Nanobody mutations against a Brevibacillus NUDIX domain-containing protein

The target is a NUDIX domain-containing protein from Brevibacillus: MATKMVSTVIVQEDQFLLIREESKECGGLWNIPSGVVQAGEKIMDAAVREASEKTALQVDLIGLAGIYQFVDATGEQVVCNVFTATVSGGSIQIDGTKIIEARWFRLTEIEQLDDDTLCHAHLVRRVFEDIKNNGKNG

The starting nanobody, numbered sequentially like the target, is: EVQLQESGGGLVQAGGSLRLSCAASGSISDFLYMGWYRQAPGKQREVVAVIDFSGNTNYVDSVKGRFTISRDNAKNTVYLQMNSLKPEDTAVYYCNVESNDAGGDDEWGKGTLVTVSS

The predicted pose of the binder on its target:
């Protein structure tokens, strides 16, 4: 069975929140706040929980940016549900150990980041390209 | 619980069109998305198109501009209009509903075969 993950693209004033976290795979690289859906947990609740745990922000989910399938480093299939969200409360607070930095980026700034500064760059690029195209669709 | 039934598959010439339908029976009031996946022989099942709880749509790059997903809420039916079909679109197409219920279980149809001949 595929591992279910969530990512939450938090949007404020045409900017998107990325974080850098300590991990063996992507330590120090920019990523969308992400995590594994826990057993018995609703997928949308996981998205809100991960955003809160990693940034201290409270968010309202707007919609699904997309569903992304890939094989992780251990060979397991992953299905990642990526949501867009707005801030409904809280202020960014990072713990300085697990989460190193959180920063707001305009889309053009994300497009200018080098791939080797992004955790899973191919996936991150697909997500923001999909968000860009959905925002232009009539 | 939800049961899904696909229809509309078949054999079509390259450049042609097909419209797939997926009727859902039962209640789907707390869904995350509905959509279509496909699986070609020897390949993994891949997402094709989804429509989410807010009505937003998402497509894999290879079908953008050619395929359109839509939903008729009154009929609990999702459609996939497939235009400008190519031989590489040949696959079994599966309807899928992802529920936001605890446990995170999704529901799948039995699939409908689409064959695009050159």
């Amino acid at each position: 069975m595929a591992t279910k993950m969530v990512s939450t693209v938090i949007v404020q004033e045409d900017q998107f929140l990325l974080i850098r976290e300590e991990s063996k795979e992507c330590g120090g690289l920019w990523n969308i706040p992400s995590g594994v859906v826990q057993a018995g947990e609703k997928i949308m609740d996981a998205a809100v929980r991960e955003a809160s745990e990693k940034t201290a922000l409270q968010v309202d989910l707007i919609g699904l940016a997309g569903i992304y399938q890939f094989v992780d480093a251990t060979g397991e299939q992953v299905v990642c549900n990526v949501f867009t969200a707005t801030v409904s409360g809280g202020s960014i607070q990072i713990d300085g150990t697990k989460i190193i930095e959180a920063r707001w980026f305009r889309l053009t700034e994300i497009e200018q980041l080098d791939d080797d500064t992004l955790c899973h760059a191919h996936l991150v690029r697909r997500v923001f390209e999909d968000i860009k195209n959905n925002g232009k669709n009539g | 619980e939800v049961q899904l039934q696909e229809s509309g598959g078949g054999l079509v010439q390259a450049g042609g069109s097909l419209r797939l339908s997926c009727a859902a029976s039962g209640s789907i009031s707390d869904f995350l998305y509905m959509g279509w996946y496909r699986q070609a022989p020897g390949k993994q099942r891949e997402v094709v198109a989804v429509i989410d709880f807010s009505g937003n749509t998402n497509y894999v790059d290879s079908v953008k501009g050619r395929f359109t997903i839509s939903r008729d809420n009154a009929k609990n039916t999702v459609y996939l209009q497939m235009n400008s079909l190519k031989p590489e679109d040949t696959a079994v197409y599966y309807c899928n509903v992802e529920s936001n219920d605890a446990g995170g279980d999704d529901e799948w149809g039995k699939g409908t075969l689409v064959t695009v001949s050159s």

All structures and binding outcomes here come from computation, and none has been measured experimentally.

Trial 1. Y33W, in CDR1, leaves predicted affinity about the same. The starting nanobody cannot be placed reliably on the target, so there are no earlier contacts to compare. In the mutant, Trp33 lies against target Leu64 and Ile67 and hydrogen bonds to target Asn81, with no evident benefit. The starting design remains the parent sequence.

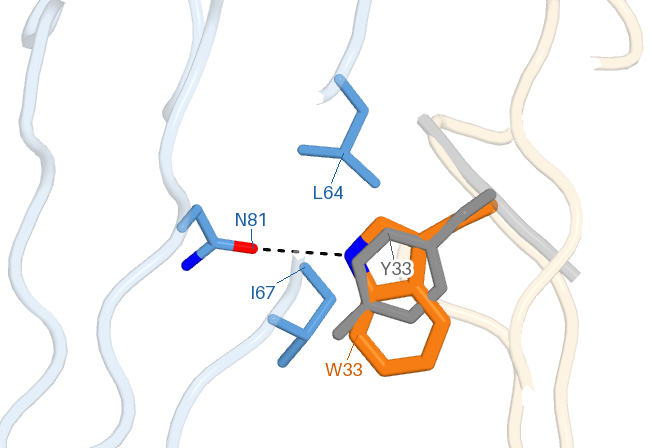
Y33W, with the old side chain in gray, the new one in orange, and target Leu64, Ile67 and Asn81 in blue. In every panel, a dashed line is a polar contact in that particular model; a bond that most other predictions lack is treated as absent in the text.

Trial 2. L32H and Y33T together lower predicted affinity. Neither the parent sequence nor this CDR1 double mutant has a dependable binding geometry, so contacts cannot explain the result. The loop gives up nonpolar surface, which may matter, but the two effects cannot be separated. Both mutations are dropped.

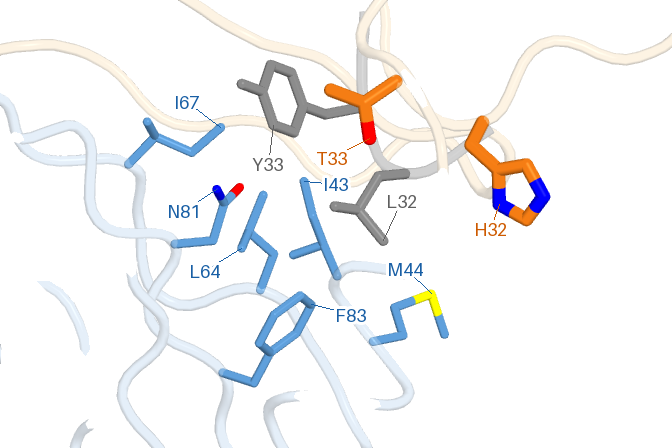
L32H and Y33T with target Ile43, Met44, Leu64, Ile67, Asn81 and Phe83.

Trial 3. With G103D, in CDR3, predicted affinity is much higher. The nanobody now takes up a well-defined position, although Asp103 itself only grazes target Gly40. So light a contact hardly accounts for the gain. Replacing glycine restricts the backbone, and one possibility is that this favors a loop shape that fits the target. The mutant becomes the parent sequence.

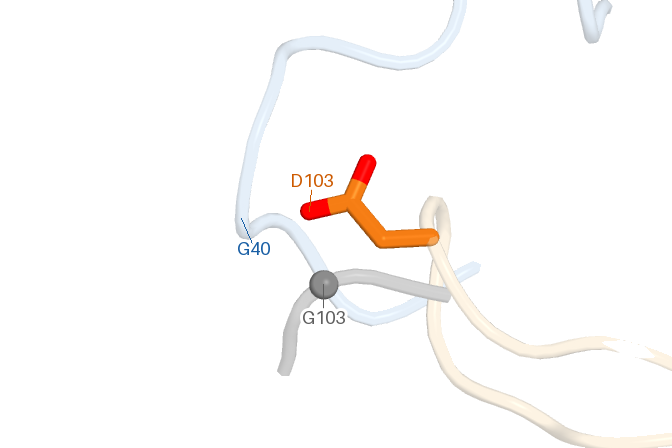
G103D with target Gly40.

Trial 4. F53Y, in CDR2, gives lower predicted affinity. Binder Phe53 sits in a largely nonpolar patch formed by target Met44, Leu61, Gly63, Leu64 and Phe83. Tyrosine adds a hydrogen bond to the Gly63 backbone but loses both leucines, while binder Asp30 comes against target Lys42. Accommodating the hydroxyl probably costs more in packing than the bond returns, and Phe53 stays.

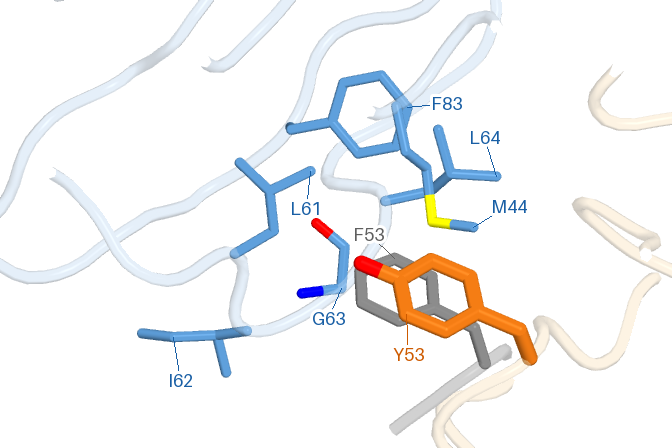
F53Y with target Met44, Leu61, Ile62, Gly63, Leu64 and Phe83.

Trial 5. After L32M, predicted affinity is lower. Binder Leu32 rests on target Ile43, Met44 and Phe83, whereas methionine keeps only the first two. The nanobody shifts, so that its Tyr33 hydrogen bonds to target Asn81 and its Val47 engages target Gln69, but its Phe53 leaves target Met44, Leu61 and Gly63. Branched leucine seems to seat the loops better than flexible methionine, and it is retained.

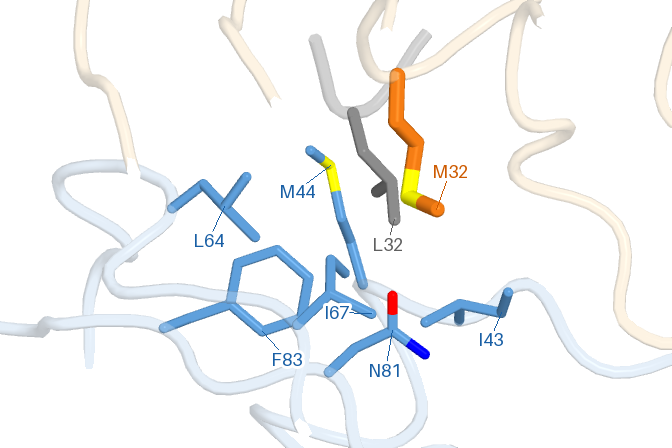
L32M with target Ile43, Met44, Leu64, Ile67, Asn81 and Phe83.

Trial 6. Y33F makes no appreciable difference to predicted affinity. Binder Tyr33 contacts target Leu64 and Ile67, and phenylalanine holds on to Leu64 alone. In this background an aromatic ring without the hydroxyl appears sufficient, but it offers no advantage, so the parent sequence keeps tyrosine.

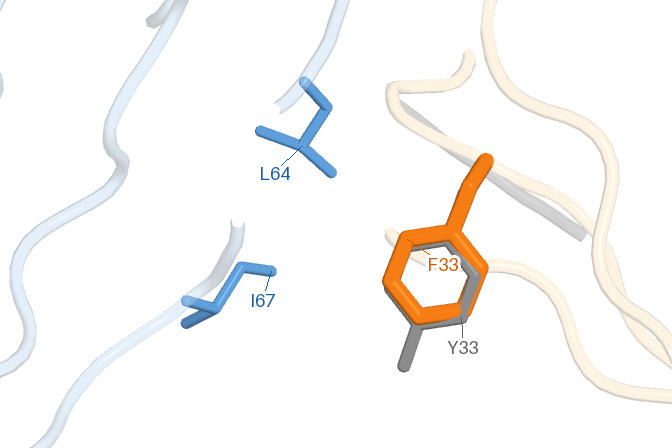
Y33F with target Leu64 and Ile67.

Trial 7. A102I, in CDR3, lowers predicted affinity. Binder Ala102 works through its main chain, hydrogen bonding to target Lys4 and to the backbone of target Glu41. Isoleucine trades these bonds for packing against target Gly40 and Lys42. Binder Asn100 also loses its backbone pairing with target Ile43, and binder Glu98 and Asp101 come away from target Ile67 and Lys42, respectively. The bulky, beta-branched side chain probably stops the loop from lying close. The mutation is discarded.

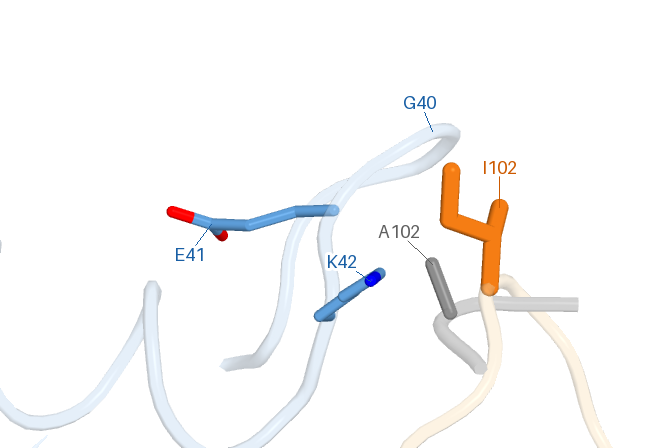
A102I with target Gly40, Glu41 and Lys42, the old binder superimposed on the new pose.

Trial 8. N58I, in CDR2, raises predicted affinity. Binder Asn58 hydrogen bonds to target Asn134, while isoleucine leans on target Leu64 instead. Meanwhile, binder Phe53 loses Leu64 and binder Glu98 loses target Ile67. A nonpolar partner for that leucine seems to be worth more than the contacts given up. N58I joins G103D in the parent sequence.

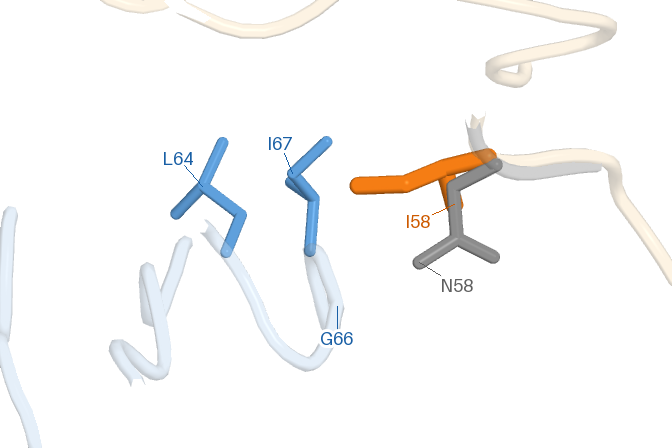
N58I with target Leu64, Gly66 and Ile67, the old binder superimposed on the new pose.

Trial 9. With A102S and D106P, both in CDR3, predicted affinity is essentially unchanged. Binder Ser102 preserves alanine's main-chain bonds to target Lys4 and Glu41 and adds hydrogen bonds to the backbone of target Gly40 and Glu41. Binder residue 106 has no lasting contact as either aspartate or proline. The new bonds may merely repay the cost of taking the hydroxyl out of water. Neither mutation is adopted here.

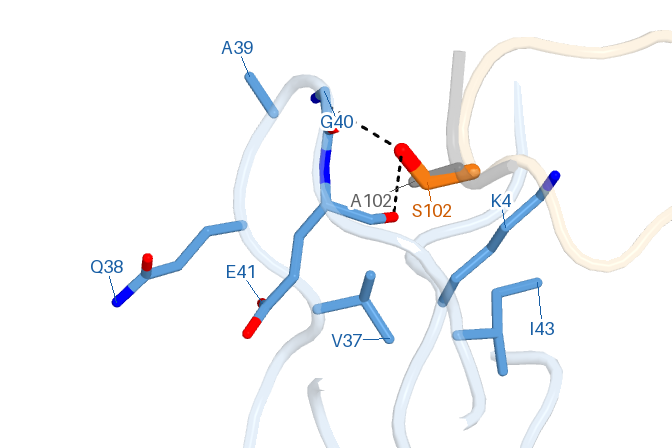
A102S with target Lys4, Val37 through Glu41, and Ile43.

Trial 10. D30E in CDR1 and E98D in CDR3 bring predicted affinity down. Binder Asp30 forms a salt bridge with target Lys42, but the longer glutamate finds no stable partner. Binder Glu98 only brushes target Lys4, and its replacement lies against target Ile67. The lost salt bridge is a plausible cause, though the pair does not isolate it. The parent sequence stands.

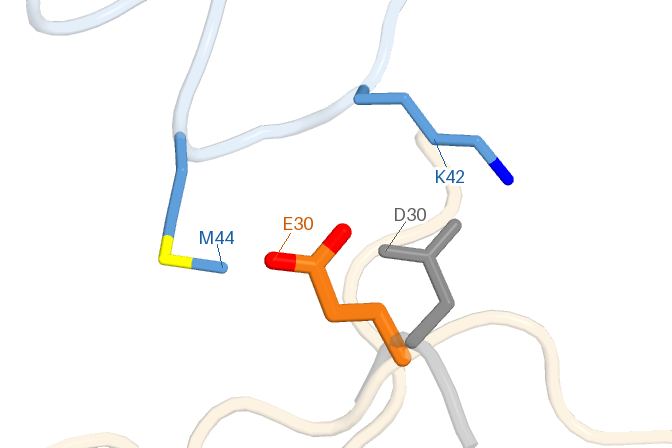
D30E with target Lys42 and Met44.

Trial 11. For D52E, in CDR2, predicted affinity is lower. Binder Asp52 touches target Leu64 and hydrogen bonds to its backbone. Glutamate does both and also reaches target Gly63, so the contacts do not explain the loss. A longer charged side chain may simply be awkward to fit here, and it is not kept.

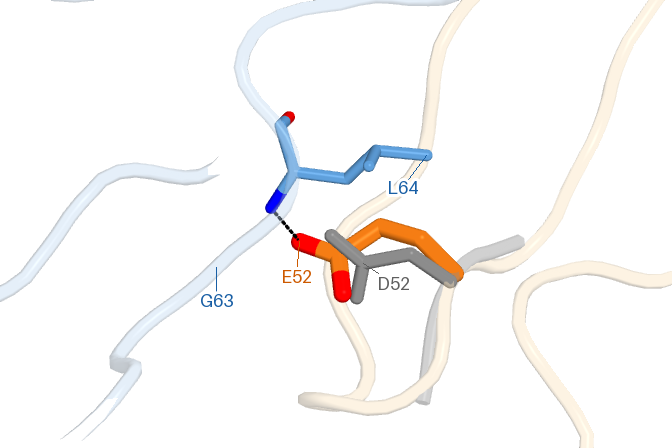
D52E with target Gly63 and Leu64.

Trial 12. Combining S54G in CDR2 with D101S in CDR3 lowers predicted affinity. Binder Ser54 hydrogen bonds to the backbone of target Ile62, and that bond disappears with glycine. Binder Asp101 skims target Lys4, Glu41, Lys42 and Ile43, while serine skims only Lys4 and Ile43. Binder Ile58 also slips off target Leu64. Either a looser CDR2 or the loss of charge near the lysines could be responsible. Both mutations are set aside.

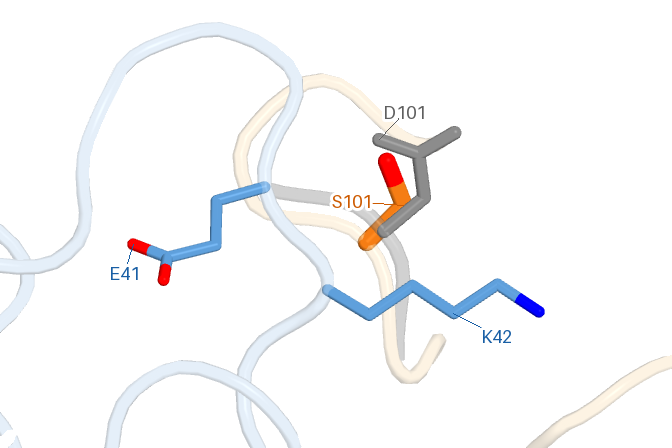
D101S with target Glu41 and Lys42.

Trial 13. N56R, in CDR2, leaves predicted affinity about level. Binder Asn56 has only glancing contact with target Ile62 and Gly63. The longer arginine reaches a hydrogen bond with target Thr84, but binder Phe53 loses target Leu61. The gain and loss may cancel, and the parent sequence is unchanged.

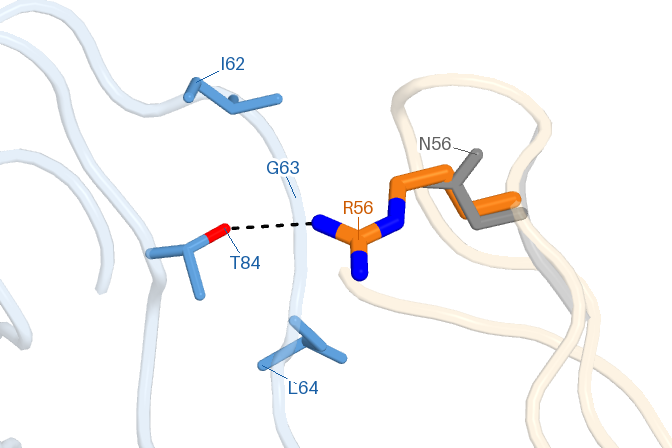
N56R with target Ile62, Gly63, Leu64 and Thr84.

Trial 14. L32T with N100E gives much lower predicted affinity. Binder Thr32 still touches target Ile43, Met44 and Phe83. Binder Asn100 lies against target Lys42 and Met44 and hydrogen bonds to the backbone of target Ile43 and Met44, whereas glutamate engages only Lys42, through packing and a salt bridge. Binder Ala102 and Asp103 lose their hydrogen bonds too. New contacts elsewhere, including a salt bridge from binder Glu98 to target Lys4, do not compensate. Disruption of CDR3 is a likely cause, though the smaller, more polar threonine may contribute. Neither is kept.

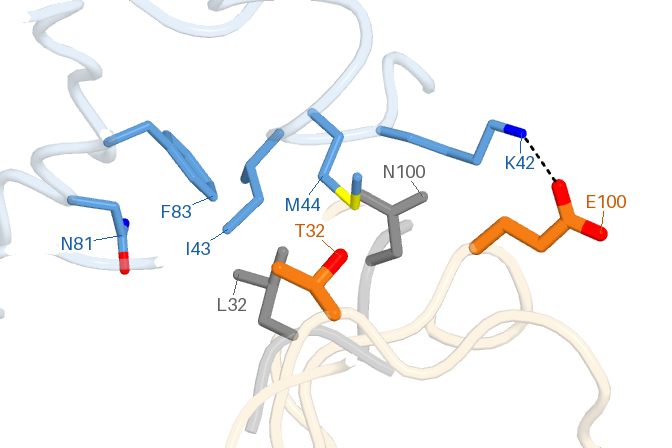
L32T and N100E with target Lys42, Ile43, Met44, Asn81 and Phe83.

Trial 15. With Y33I and I58P, predicted affinity falls steeply. In the parent sequence both positions contact target Leu64, and Tyr33 also meets target Ile67. The nanobody now moves, putting its Ile33 on target Ile43, Met44, Leu64 and Phe83, and its Pro58 on target Leu64, Gly66 and Ile67. Binder Leu32 loses Ile43 and Met44, and binder Asp30 loses its salt bridge to target Lys42. The new packing appears a poor substitute for the old, though either mutation could drive the shift. Both are dropped.

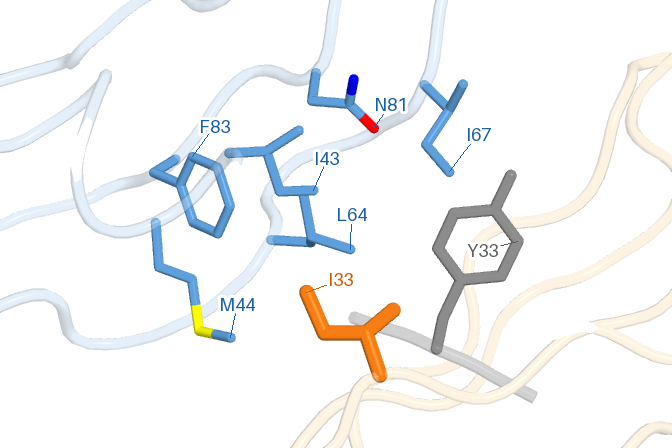
Y33I with target Ile43, Met44, Leu64, Ile67, Asn81 and Phe83.

Trial 16. Y33F, now made in a parent sequence carrying N58I, lowers predicted affinity. Both rings lie against target Leu64 and Ile67, so the contacts offer no explanation. The same mutation is neutral in trial 6. Since binder Ile58 also touches Leu64, its arrival may change what suits position 33. Tyrosine stays.

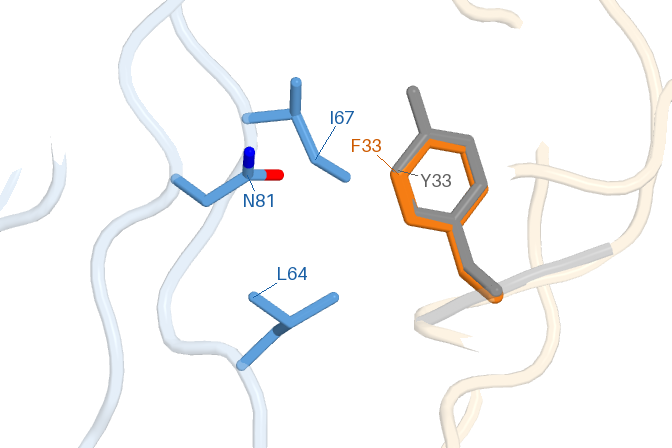
Y33F with target Leu64, Ile67 and Asn81.

Trial 17. L32D makes predicted affinity far lower. Binder Leu32 covers target Ile43, Met44 and Phe83, and with aspartate in its place the nanobody no longer has a reliable docked position. Burying a carboxylate against nonpolar side chains is costly, which probably explains the size of the loss. The parent sequence keeps leucine.

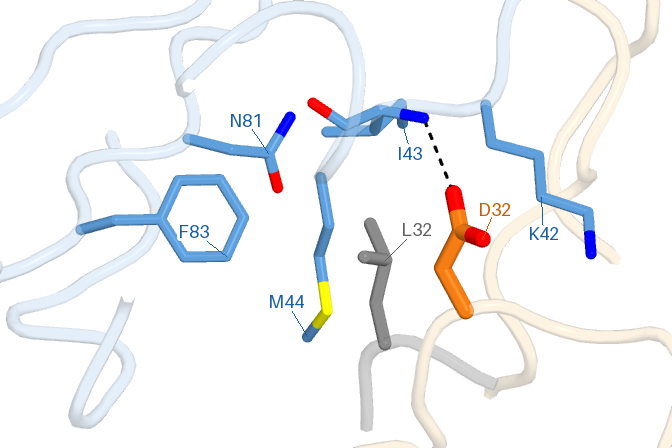
L32D with target Lys42, Ile43, Met44, Asn81 and Phe83.

Trial 18. D52A with D106P gives higher predicted affinity. Binder Ala52 still touches target Leu64 but cannot make aspartate's hydrogen bond to its backbone, and binder Asn56 now bonds to that backbone instead. Binder residue 106 again has no persistent contact before or after. Removing a charge beside the target leucine, while a neighbor satisfies the backbone, is a reasonable explanation. Neither mutation is tested alone, however, and proline could help by stiffening CDR3. Both are carried forward.

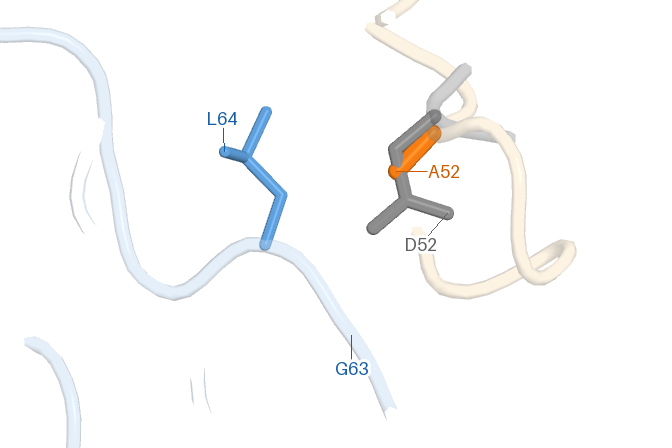
D52A with target Gly63 and Leu64.

The best design overall carries D52A, N58I, G103D and D106P, and has a confidently modelled interface and much higher predicted affinity than the start: EVQLQESGGGLVQAGGSLRLSCAASGSISDFLYMGWYRQAPGKQREVVAVIAFSGNTIYVDSVKGRFTISRDNAKNTVYLQMNSLKPEDTAVYYCNVESNDADGDPEWGKGTLVTVSS

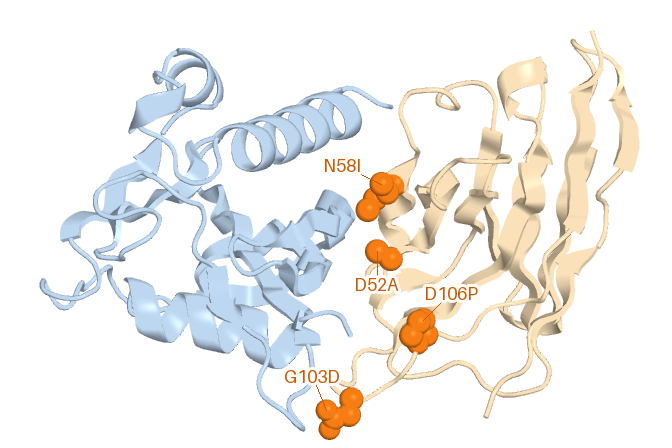
The final complex, with the target in pale blue, the binder in pale orange, and side chains that differ from the start as orange spheres.

The predictions favor a binder that covers the target's nonpolar patch with closely fitting side chains. Binder Leu32 sits on target Ile43, Met44 and Phe83, and binder Phe53 on target Met44, Leu61, Gly63 and Phe83. Around target Leu64, the preferred binder residues are tyrosine at 33, isoleucine at 58 and a small, uncharged alanine at 52, the last tested only alongside Pro106.

They also favor short polar residues that bond to the target's main chain. Binder Ser54 and Asn56 engage target Ile62 and Leu64, respectively, binder Asn100 engages target Ile43 and Met44, and binder Asp103, the source of the largest predicted gain, engages target Gly40. A small residue at binder position 102 keeps its backbone bonded to target Lys4 and Glu41, while binder Asp30 and Asp101 form salt bridges with target Lys42.

On the binder, the predictions argue against aspartate or methionine at 32, glutamate at 52, a ring hydroxyl at 53 and a bulky branched residue at 102. An added hydrogen bond or salt bridge brings no predicted benefit when it comes at the expense of the nonpolar packing or the CDR3 backbone pairing.